# Shaping a minibinder against glycerol-3-phosphate cytidylyltransferase

Glycerol-3-phosphate cytidylyltransferase is a bacterial enzyme that makes CDP-glycerol. The site considered here is an exposed β-strand edge flanked by helices and loops, approached by an 83-residue minibinder.

Target sequence: MKNQTKKVLTVGVFDFFHLGHLNVLESAKGQGDYLIVAVHDDKLNIKGIKFLYTLEERMRIVNSLRFVDEVISYERVDILVENVDFDIFVHGPDQNHQYFKKAFEWCAKNNKQIIELKRTEGISSSKLRDILNNKDI

Starting binder: MDVDRAARRIYRRLRREFRRAGISERELRRALERAIRRPGYIPLELRAGRRSIVIMRRKDRLTPRLLRRAVRRALRLLRALRR

Here is the predicted structure of the unmutated complex.
């Protein structure tokens, strides 16, 4: 078997960075040798939510992790996967909209491994925002 | 870093990619100037029209080769977004 660097690509918004994000990124690194993290640039504000951190701030936080090797922004995941050099695409179960489906199809057609990670229960940026807004902390 | 020299060297090595993305050497130089002002990290933004790609690197882990490789990837993404 050839001994070569396995490059992992994973994507996300990574706003309100929390332990769940850390666990996902560390697990993604564990799938290979080199972790590329793409941070979503929602230029059209499609999600309609107010982010806590700017794109640069979210990228900076992710880039500070020892096991993250490269950070880049992206707009559409289906374009991203065709234009980044990787072997393994790691995603969460909720990453399944039309552009993710196109990315999965491209990965399968181009012999890229796809790995779905389990969601970390009880931790999300949405939940943290809800807690802060309800003043139950 | 000598921003003029760095921009010239990167642009020369990736001239075709920059031209296809519609980015001039001057634009690269300005992006590098903005990026190097950050303490400890480099948020290099490459812009073509209304599209942009940001690459992020820590200064203590950055080499000329790694920066050039990241720039090449960003240029590919910018071209792909314009289609």
């Amino acid at each position: 078997m050839k001994n070569q660097t396995k490059k992992v690509l994973t994507v996300g918004v990574f706003d309100f960075f929390h332990l769940g994000h850390l666990n996902v990124l560390e697990s993604a690194k564990g799938q290979g040798d080199y972790l590329i993290v793409a941070v979503h640039d929602d230029k059209l504000n499609i999600k309609g939510i107010k982010f806590l951190y700017t794109l640069e701030e979210r990228m900076r936080i992710v880039n500070s992790l020892r096991f993250v090797d490269e950070v880049i922004s992206y707009e559409r995941v289906d374009i991203l996967v065709e234009n980044v050099d990787f072997d393994i695409f790691v995603h969460g179960p909720d990453q399944n909209h039309q552009y993710f489906k196109k990315a999965f199809e491209w990965c399968a057609k181009n012999n890229k491994q796809i790995i779905e990670l389990k969601r970390t229960e009880g931790i999300s940026s949405s939940k943290l925002r809800d807690i802060l807004n309800n003043k139950d902390i | 870093m000598d921003v003029d020299r760095a921009a010239r060297r990167i642009y020369r090595r990736l001239r075709r990619e920059f031209r296809r993305a519609g980015i001039s050497e001057r634009e690269l130089r300005r992006a590098l100037e903005r990026a190097i002002r950050r303490p400890g990290y480099i948020p290099l933004e490459l812009r073509a029209g209304r599209r942009s790609i940001v690459i992020m690197r820590r200064k203590d882990r950055l080499t000329p080769r790694l920066l050039r490789r990241a720039v090449r990837r960003a240029l590919r993404l910018l071209r792909a977004l314009r289609r």

In the starting model, the binder's second strand paired with the target backbone at Val71 and Ser73. On one side lay the target helix bearing Glu56, Met59, Arg60 and Asn63. On the other, the binder's third helix covered a hydrophobic patch around target Ile72, Ile79 and Leu80.

All structures and outcomes here were computed from models of the interface, not measured. Each candidate was built on, and compared with, the best design so far, called the template.

## V54T

V54T, in the binder's second strand, was predicted to be damaging. Like valine, threonine rested against target Met59 and kept the backbone hydrogen bonds to Ser73. A hydroxyl beside methionine may carry a cost, but the unchanged contacts offered no clear explanation.

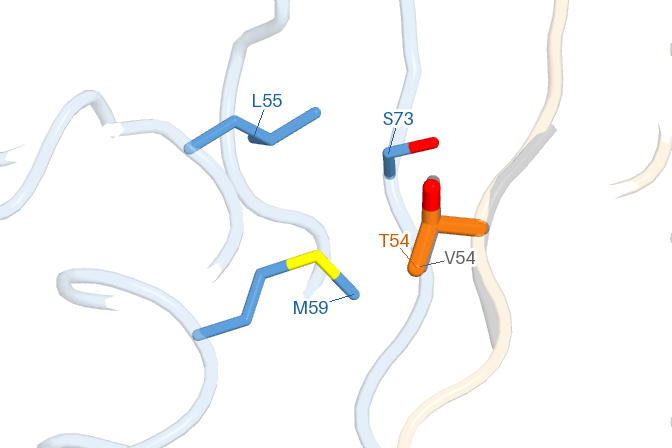
V54T with target Leu55, Met59 and Ser73, showing the old side chain in gray, the new one in orange and target residues in blue. Each close-up shows one of several predicted models, with close polar atoms joined by dashes; the discussion ignores those that don't recur across predictions.

## R57M

Further along that strand, R57M was predicted to be advantageous, and it entered the template. Arginine had formed a salt bridge with target Glu70 and a hydrogen bond to the Val71 backbone, whereas methionine only grazed the target. Binder Arg58 gained contact with target Asn63, and binder Leu66 with target Tyr34, although binder Tyr41 and Pro43 left target Glu56. The benefit may have come from this resettling of the interface.

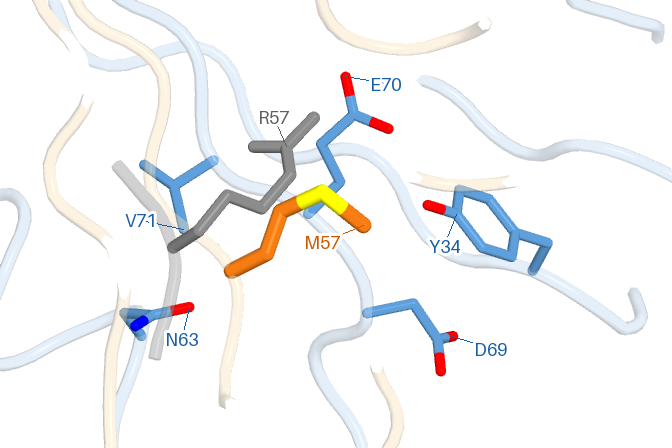
R57M with target Tyr34, Asn63, Asp69, Glu70 and Val71.

## D60E

The loop substitution D60E was predicted to be advantageous and was carried forward. Neither acidic residue made steady contact with the target. Nearby, however, binder Met57 settled against target Glu70, and binder Arg58 hydrogen-bonded to the backbone of target Asn63 and Arg66, suggesting an indirect effect.

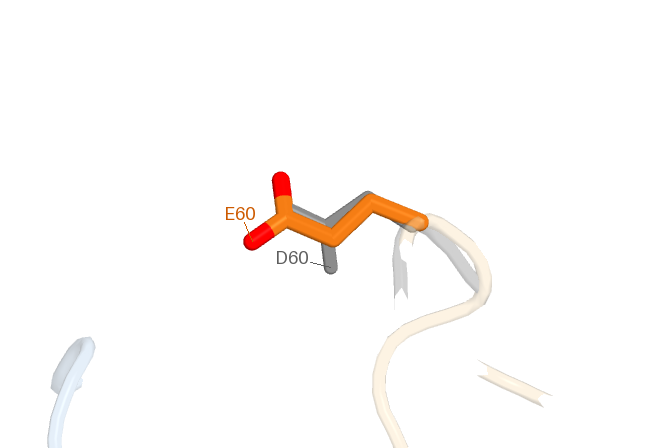
D60E, with no target residue close enough to be drawn.

## R50Y

R50Y, in a binder loop, was predicted to be severely damaging. Arg50 had no steady target partner, yet the tyrosine candidate could not be placed confidently on the target. The contacts did not explain why.

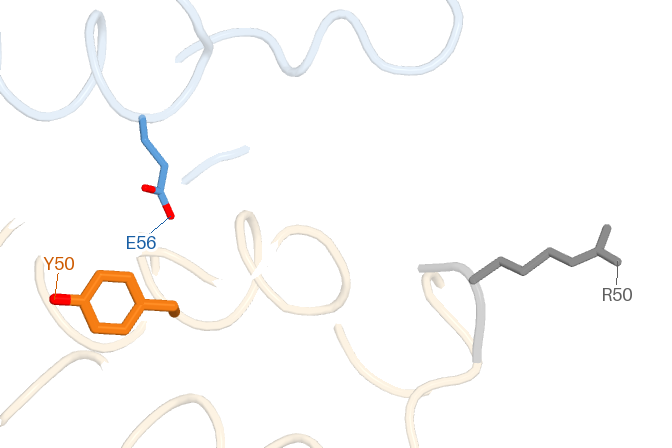
R50Y laid onto the template's pose, with target Glu56.

## M56R

The prediction for M56R, in the second strand, was that it would be highly damaging. Methionine had nestled among target Glu56, Met59, Arg60 and Asn63. Arginine preserved the backbone pairing with target Val71 but lost the Glu56 contact and brought its positive charge close to Arg60. Repulsion probably made it a poor replacement for a neutral side chain.

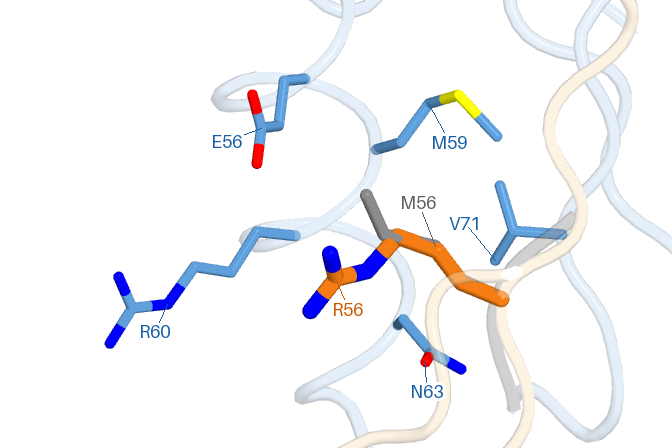
M56R with target Glu56, Met59, Arg60, Asn63 and Val71.

## Y41N/I55V/M56A

Together, the strand substitutions Y41N/I55V/M56A were predicted to be severely damaging. Binder Tyr41 had leaned on target Arg60, Ile55 on target Ile72, and Met56 on the target helix. With all three shortened, no reliable binding arrangement emerged. Lost packing was a plausible cause, though no single substitution could be blamed.

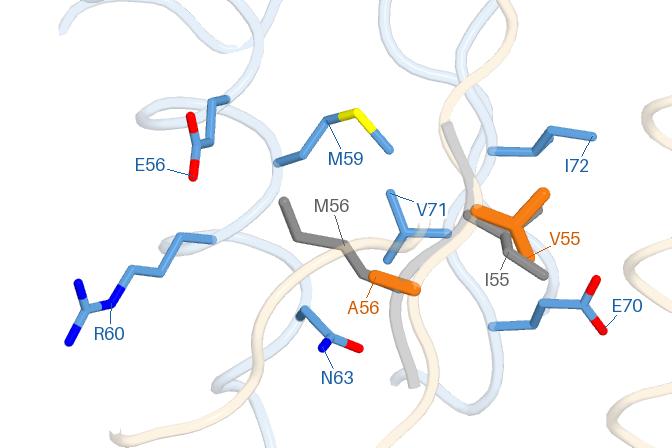
M56A and I55V with target Glu56, Met59, Arg60, Asn63, Glu70, Val71 and Ile72.

## A70L

In the third helix, A70L was predicted to be strongly damaging. Both side chains touched target Glu70, but with leucine, binder Ile55 lost its packing against target Ile72, as did binder Arg58 against target Arg66. The extra bulk may have displaced the strand, outweighing a new salt bridge from binder Arg69 to target Glu70.

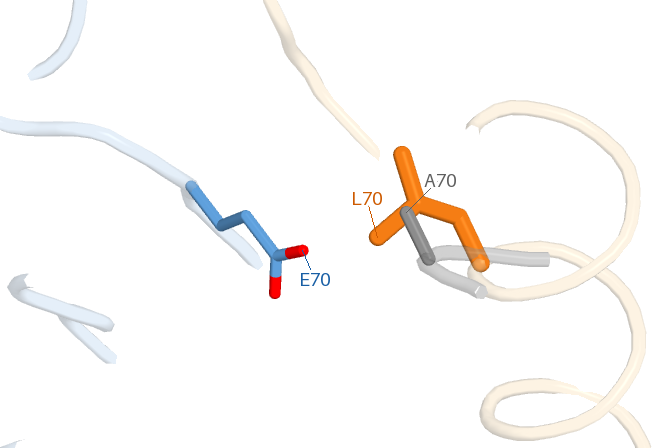
A70L with target Glu70.

## I53F

The second-strand candidate I53F was predicted to be highly damaging. Phenylalanine kept isoleucine's contact with target Ile72 and also reached Ser73. Meanwhile, binder Arg58, Leu66 and Ala70 lost packing against target Arg66, Tyr34 and Glu70, respectively. Accommodating the ring may have loosened the interface elsewhere.

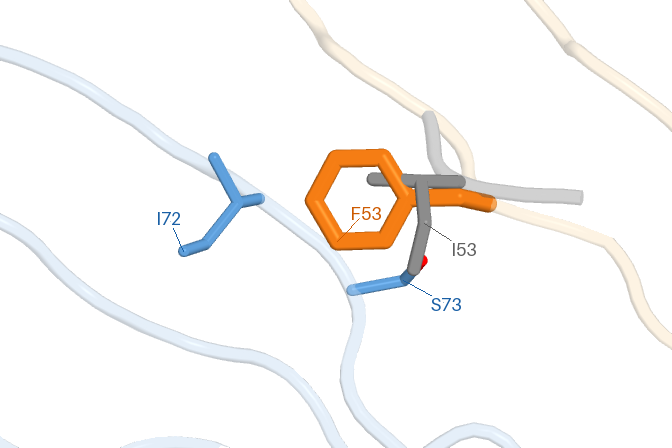
I53F with target Ile72 and Ser73.

## R73Q

R73Q, on the third helix, was predicted to be severely damaging. Arginine had stretched across target Ile36, Glu70 and Val84 while forming salt bridges with Glu70 and Asp85. Glutamine still touched Val84 and hydrogen-bonded to Glu70 and the Asp85 backbone. It apparently lacked the reach and charge to satisfy this partly hydrophobic, partly acidic surface.

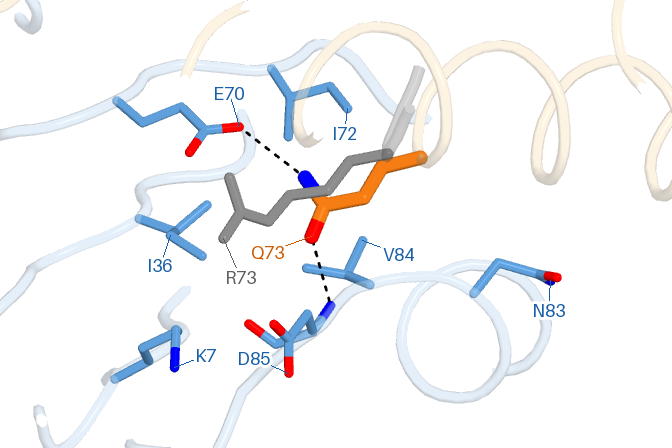
R73Q with target Lys7, Ile36, Glu70, Ile72, Asn83, Val84 and Asp85.

## I36V/V54T/R82M

The combination I36V/V54T/R82M was predicted to be advantageous, and all three substitutions joined the template. Binder positions 36 and 82, in the second and third helices, had no steady target contact before or after. Thr54 reproduced valine's contacts with target Met59 and Ser73, while binder Arg73 gained packing against target Asp85.

V54T alone had been unfavorable in the starting design. Its effect might depend on context, or its companions might have outweighed it, so the gain could only be assigned to the set.

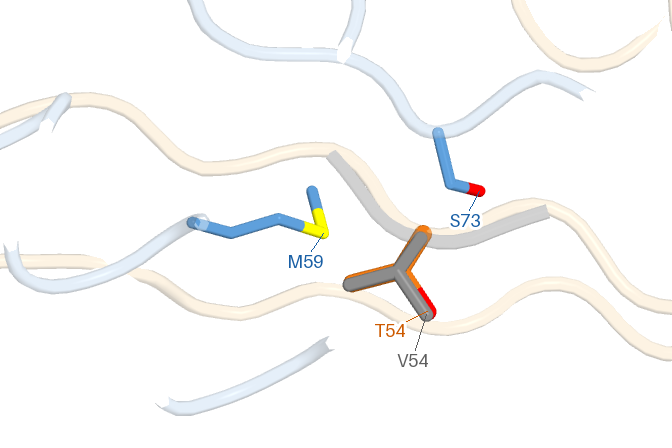
V54T with target Met59 and Ser73.

## S52R/A70P/R76L

Spanning the second strand and third helix, S52R/A70P/R76L was predicted to be strongly damaging. Binder position 52 traded a hydrogen bond with target Lys43 for a salt bridge with Asp41. Pro70 still met target Glu70, but Leu76 only brushed target Asn83, where arginine had packed. Proline may have distorted the helix, although its effect was not isolated.

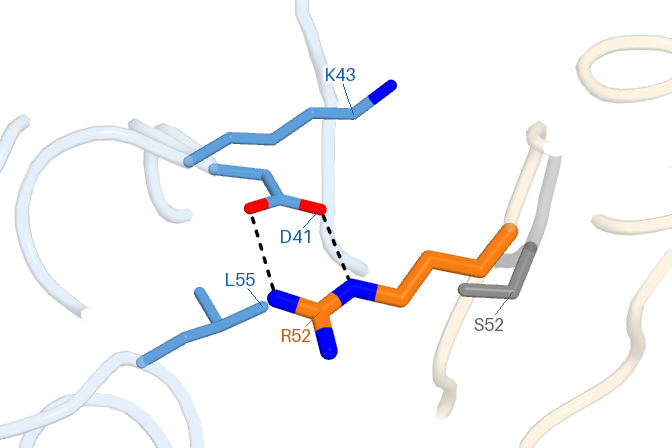
S52R with target Asp41, Lys43 and Leu55.

## I55M

I55M, in the second strand, was predicted to be highly damaging. Methionine retained the contact with target Ile72, but the binder's third helix lost packing at target Tyr34, Ile36 and Glu70 while gaining some at Ile72 and Asn83. A longer, unbranched side chain may have changed how that helix sat.

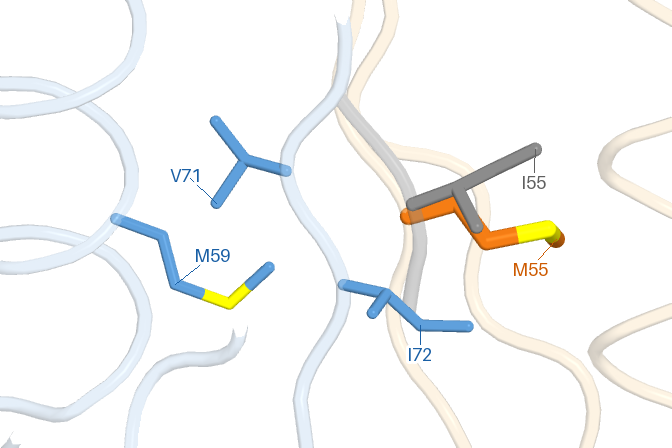
I55M with target Met59, Val71 and Ile72.

## R38K/A70S/L81Q

The candidate R38K/A70S/L81Q was predicted to be damaging. In a binder loop, Lys38 preserved the salt bridge to target Glu56. On the third helix, Ser70 replaced packing against target Glu70 with a hydrogen bond, while Gln81 bonded to the target's Glu75 backbone but lost leucine's contact with Ile79. The new polar interactions may not have repaid the lost packing.

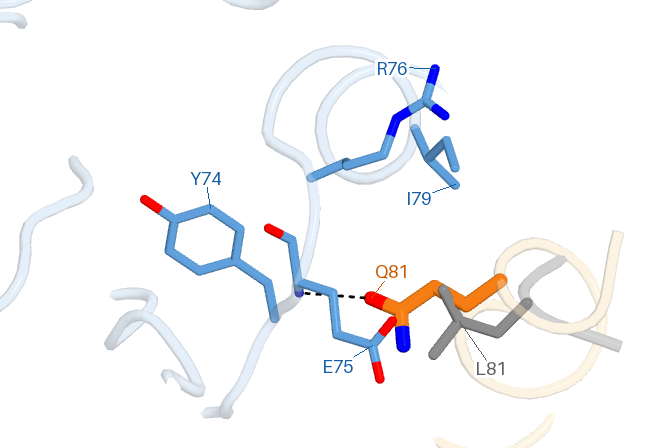
L81Q with target Tyr74, Glu75, Arg76 and Ile79.

## I55L

Back in the second strand, I55L was predicted to be tolerated, making essentially no difference, and the template kept isoleucine. Leucine only skimmed target Met59, Val71 and Ile72, where isoleucine had packed against Ile72. Set beside I55M, this suggested that a branched shape mattered more than that particular contact.

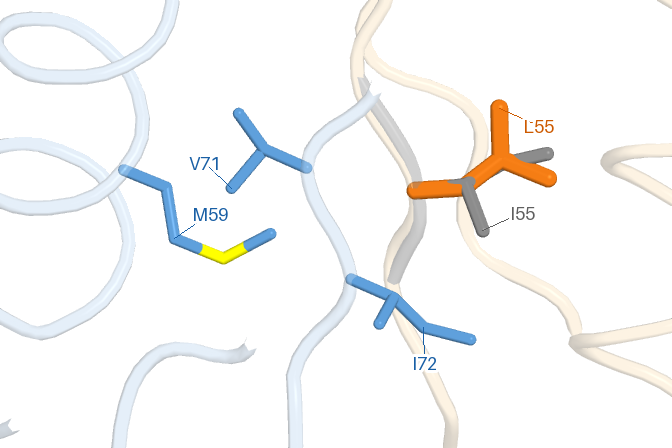
I55L with target Met59, Val71 and Ile72.

## R58E

At the end of the second strand, R58E was predicted to be severely damaging. Arginine had lain against target Arg66 and hydrogen-bonded to the backbone of Asn63, Leu65, Arg66 and Val68. Glutamate, which cannot ordinarily donate hydrogen bonds to backbone carbonyls, made only glancing contact with Asn63. Losing that network probably accounted for the decline.

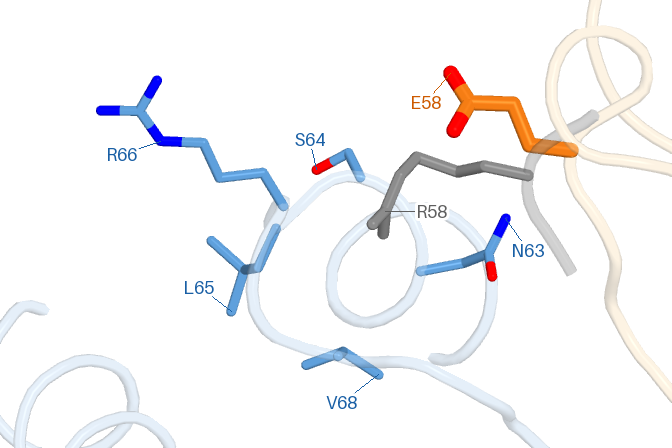
R58E with target Asn63, Ser64, Leu65, Arg66 and Val68.

## R38Y/M57N/R58S

The loop and strand substitutions R38Y/M57N/R58S were jointly predicted to be highly damaging. Binder Tyr38 gave up the salt bridge to target Glu56, Asn57 lost the packing against target Glu70, and Ser58 had no steady partner. Binder Lys59 picked up hydrogen bonds to the backbone of target Asn63 and Leu65, apparently without making up for these losses.

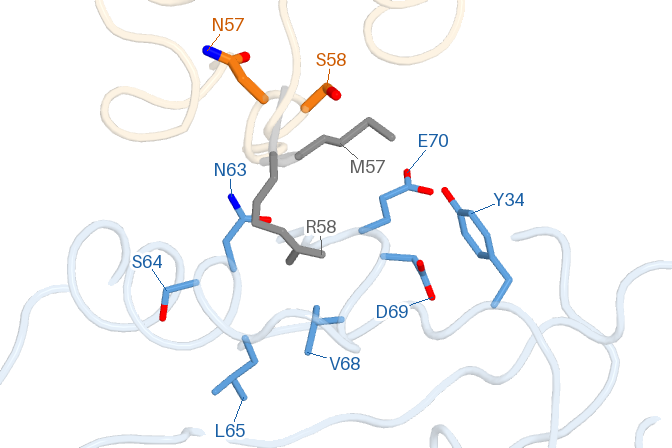
R58S and M57N with target Tyr34, Asn63, Ser64, Leu65, Val68, Asp69 and Glu70.

## R58L

R58L was predicted to be strongly damaging. Leucine packed against target Asn63 from the end of the binder strand but could not make arginine's hydrogen bonds. Since neutral and acidic replacements both fared poorly, the missing donors seemed a better explanation than charge reversal alone.

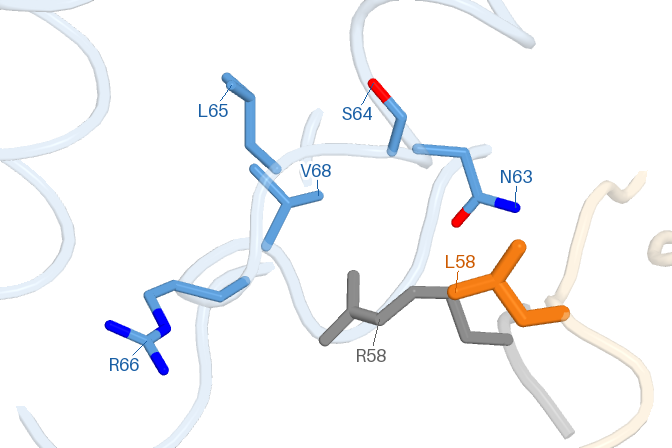
R58L with target Asn63, Ser64, Leu65, Arg66 and Val68.

## M57H

One position earlier, M57H was predicted to be damaging. Histidine lost methionine's packing against target Glu70 and scarcely reached Asn63, while binder Arg58 lost its hydrogen bond to the target's Arg66 backbone. Flexible, nonpolar methionine may have let its neighbor settle better than the rigid ring did.

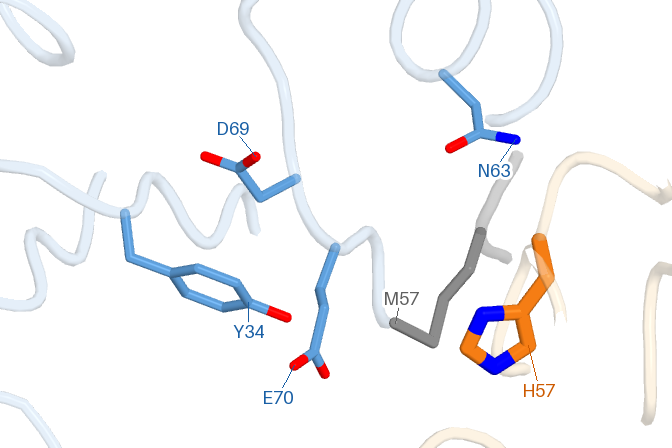
M57H with target Tyr34, Asn63, Asp69 and Glu70.

## R76N

On the third helix, R76N was predicted to be tolerated, with no appreciable change, and was not carried forward. Arginine's packing against target Asn83 dwindled to a light touch with asparagine, suggesting that this contact contributed little.

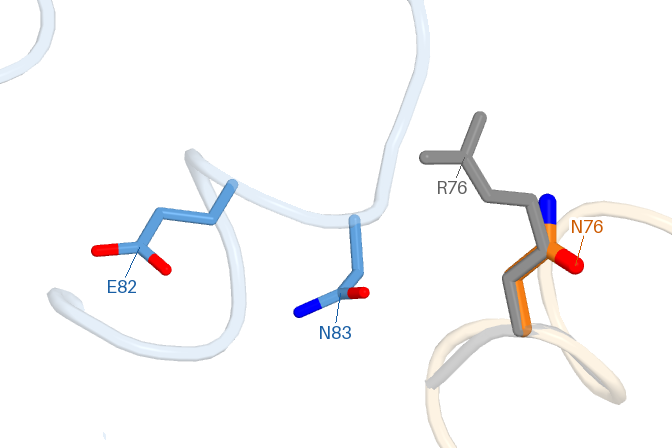
R76N with target Glu82 and Asn83.

## The resulting design: I36V/V54T/R57M/D60E/R82M

The best design carried I36V/V54T/R57M/D60E/R82M. Together these were predicted to be strongly advantageous over the start, and the interface was modelled with confidence.

Final binder: MDVDRAARRIYRRLRREFRRAGISERELRRALERAVRRPGYIPLELRAGRRSITIMMRKERLTPRLLRRAVRRALRLLRALMR

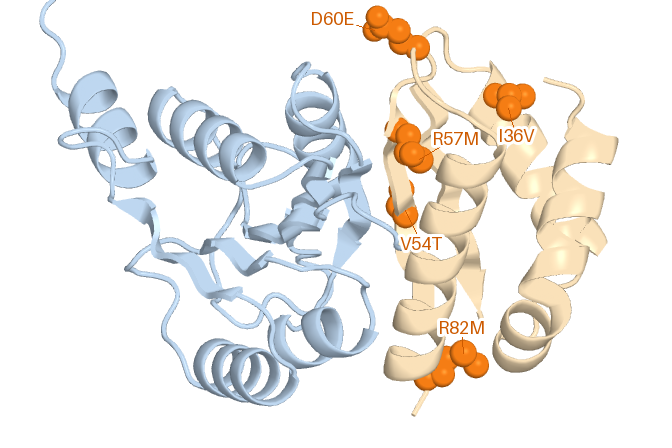
The whole final complex, with the target in pale blue, the binder in pale orange and side chains that differ from the start as orange spheres.

## What this target wants from a binder

The predictions favored a binder strand paired through positions 54 and 56 with target Ser73 and Val71, supported by two well-placed arginines. Binder Arg58 donated hydrogen bonds to the target backbone between Asn63 and Val68, and binder Arg73 bridged target Glu70 and Asp85. Arginine did not suit every position: flexible, neutral methionine was preferred at 56, beside target Arg60, and at 57, even at the cost of a salt bridge.

Around target Ile72, the models favored branched aliphatic side chains, with isoleucine at binder position 53 and isoleucine or leucine at 55. Binder Leu77 and Leu81 covered the adjoining hydrophobic patch, small alanine was preferred to leucine at 70, and position 76 accepted a shorter polar residue.

The predictions argued against extra bulk at binder positions 53 and 70, methionine at 55, positive charge at 56, and removing the arginines at 58 or 73. They also favored Glu60 over aspartate and Arg50 over tyrosine, so even binder loop residues without a steady target contact deserved care.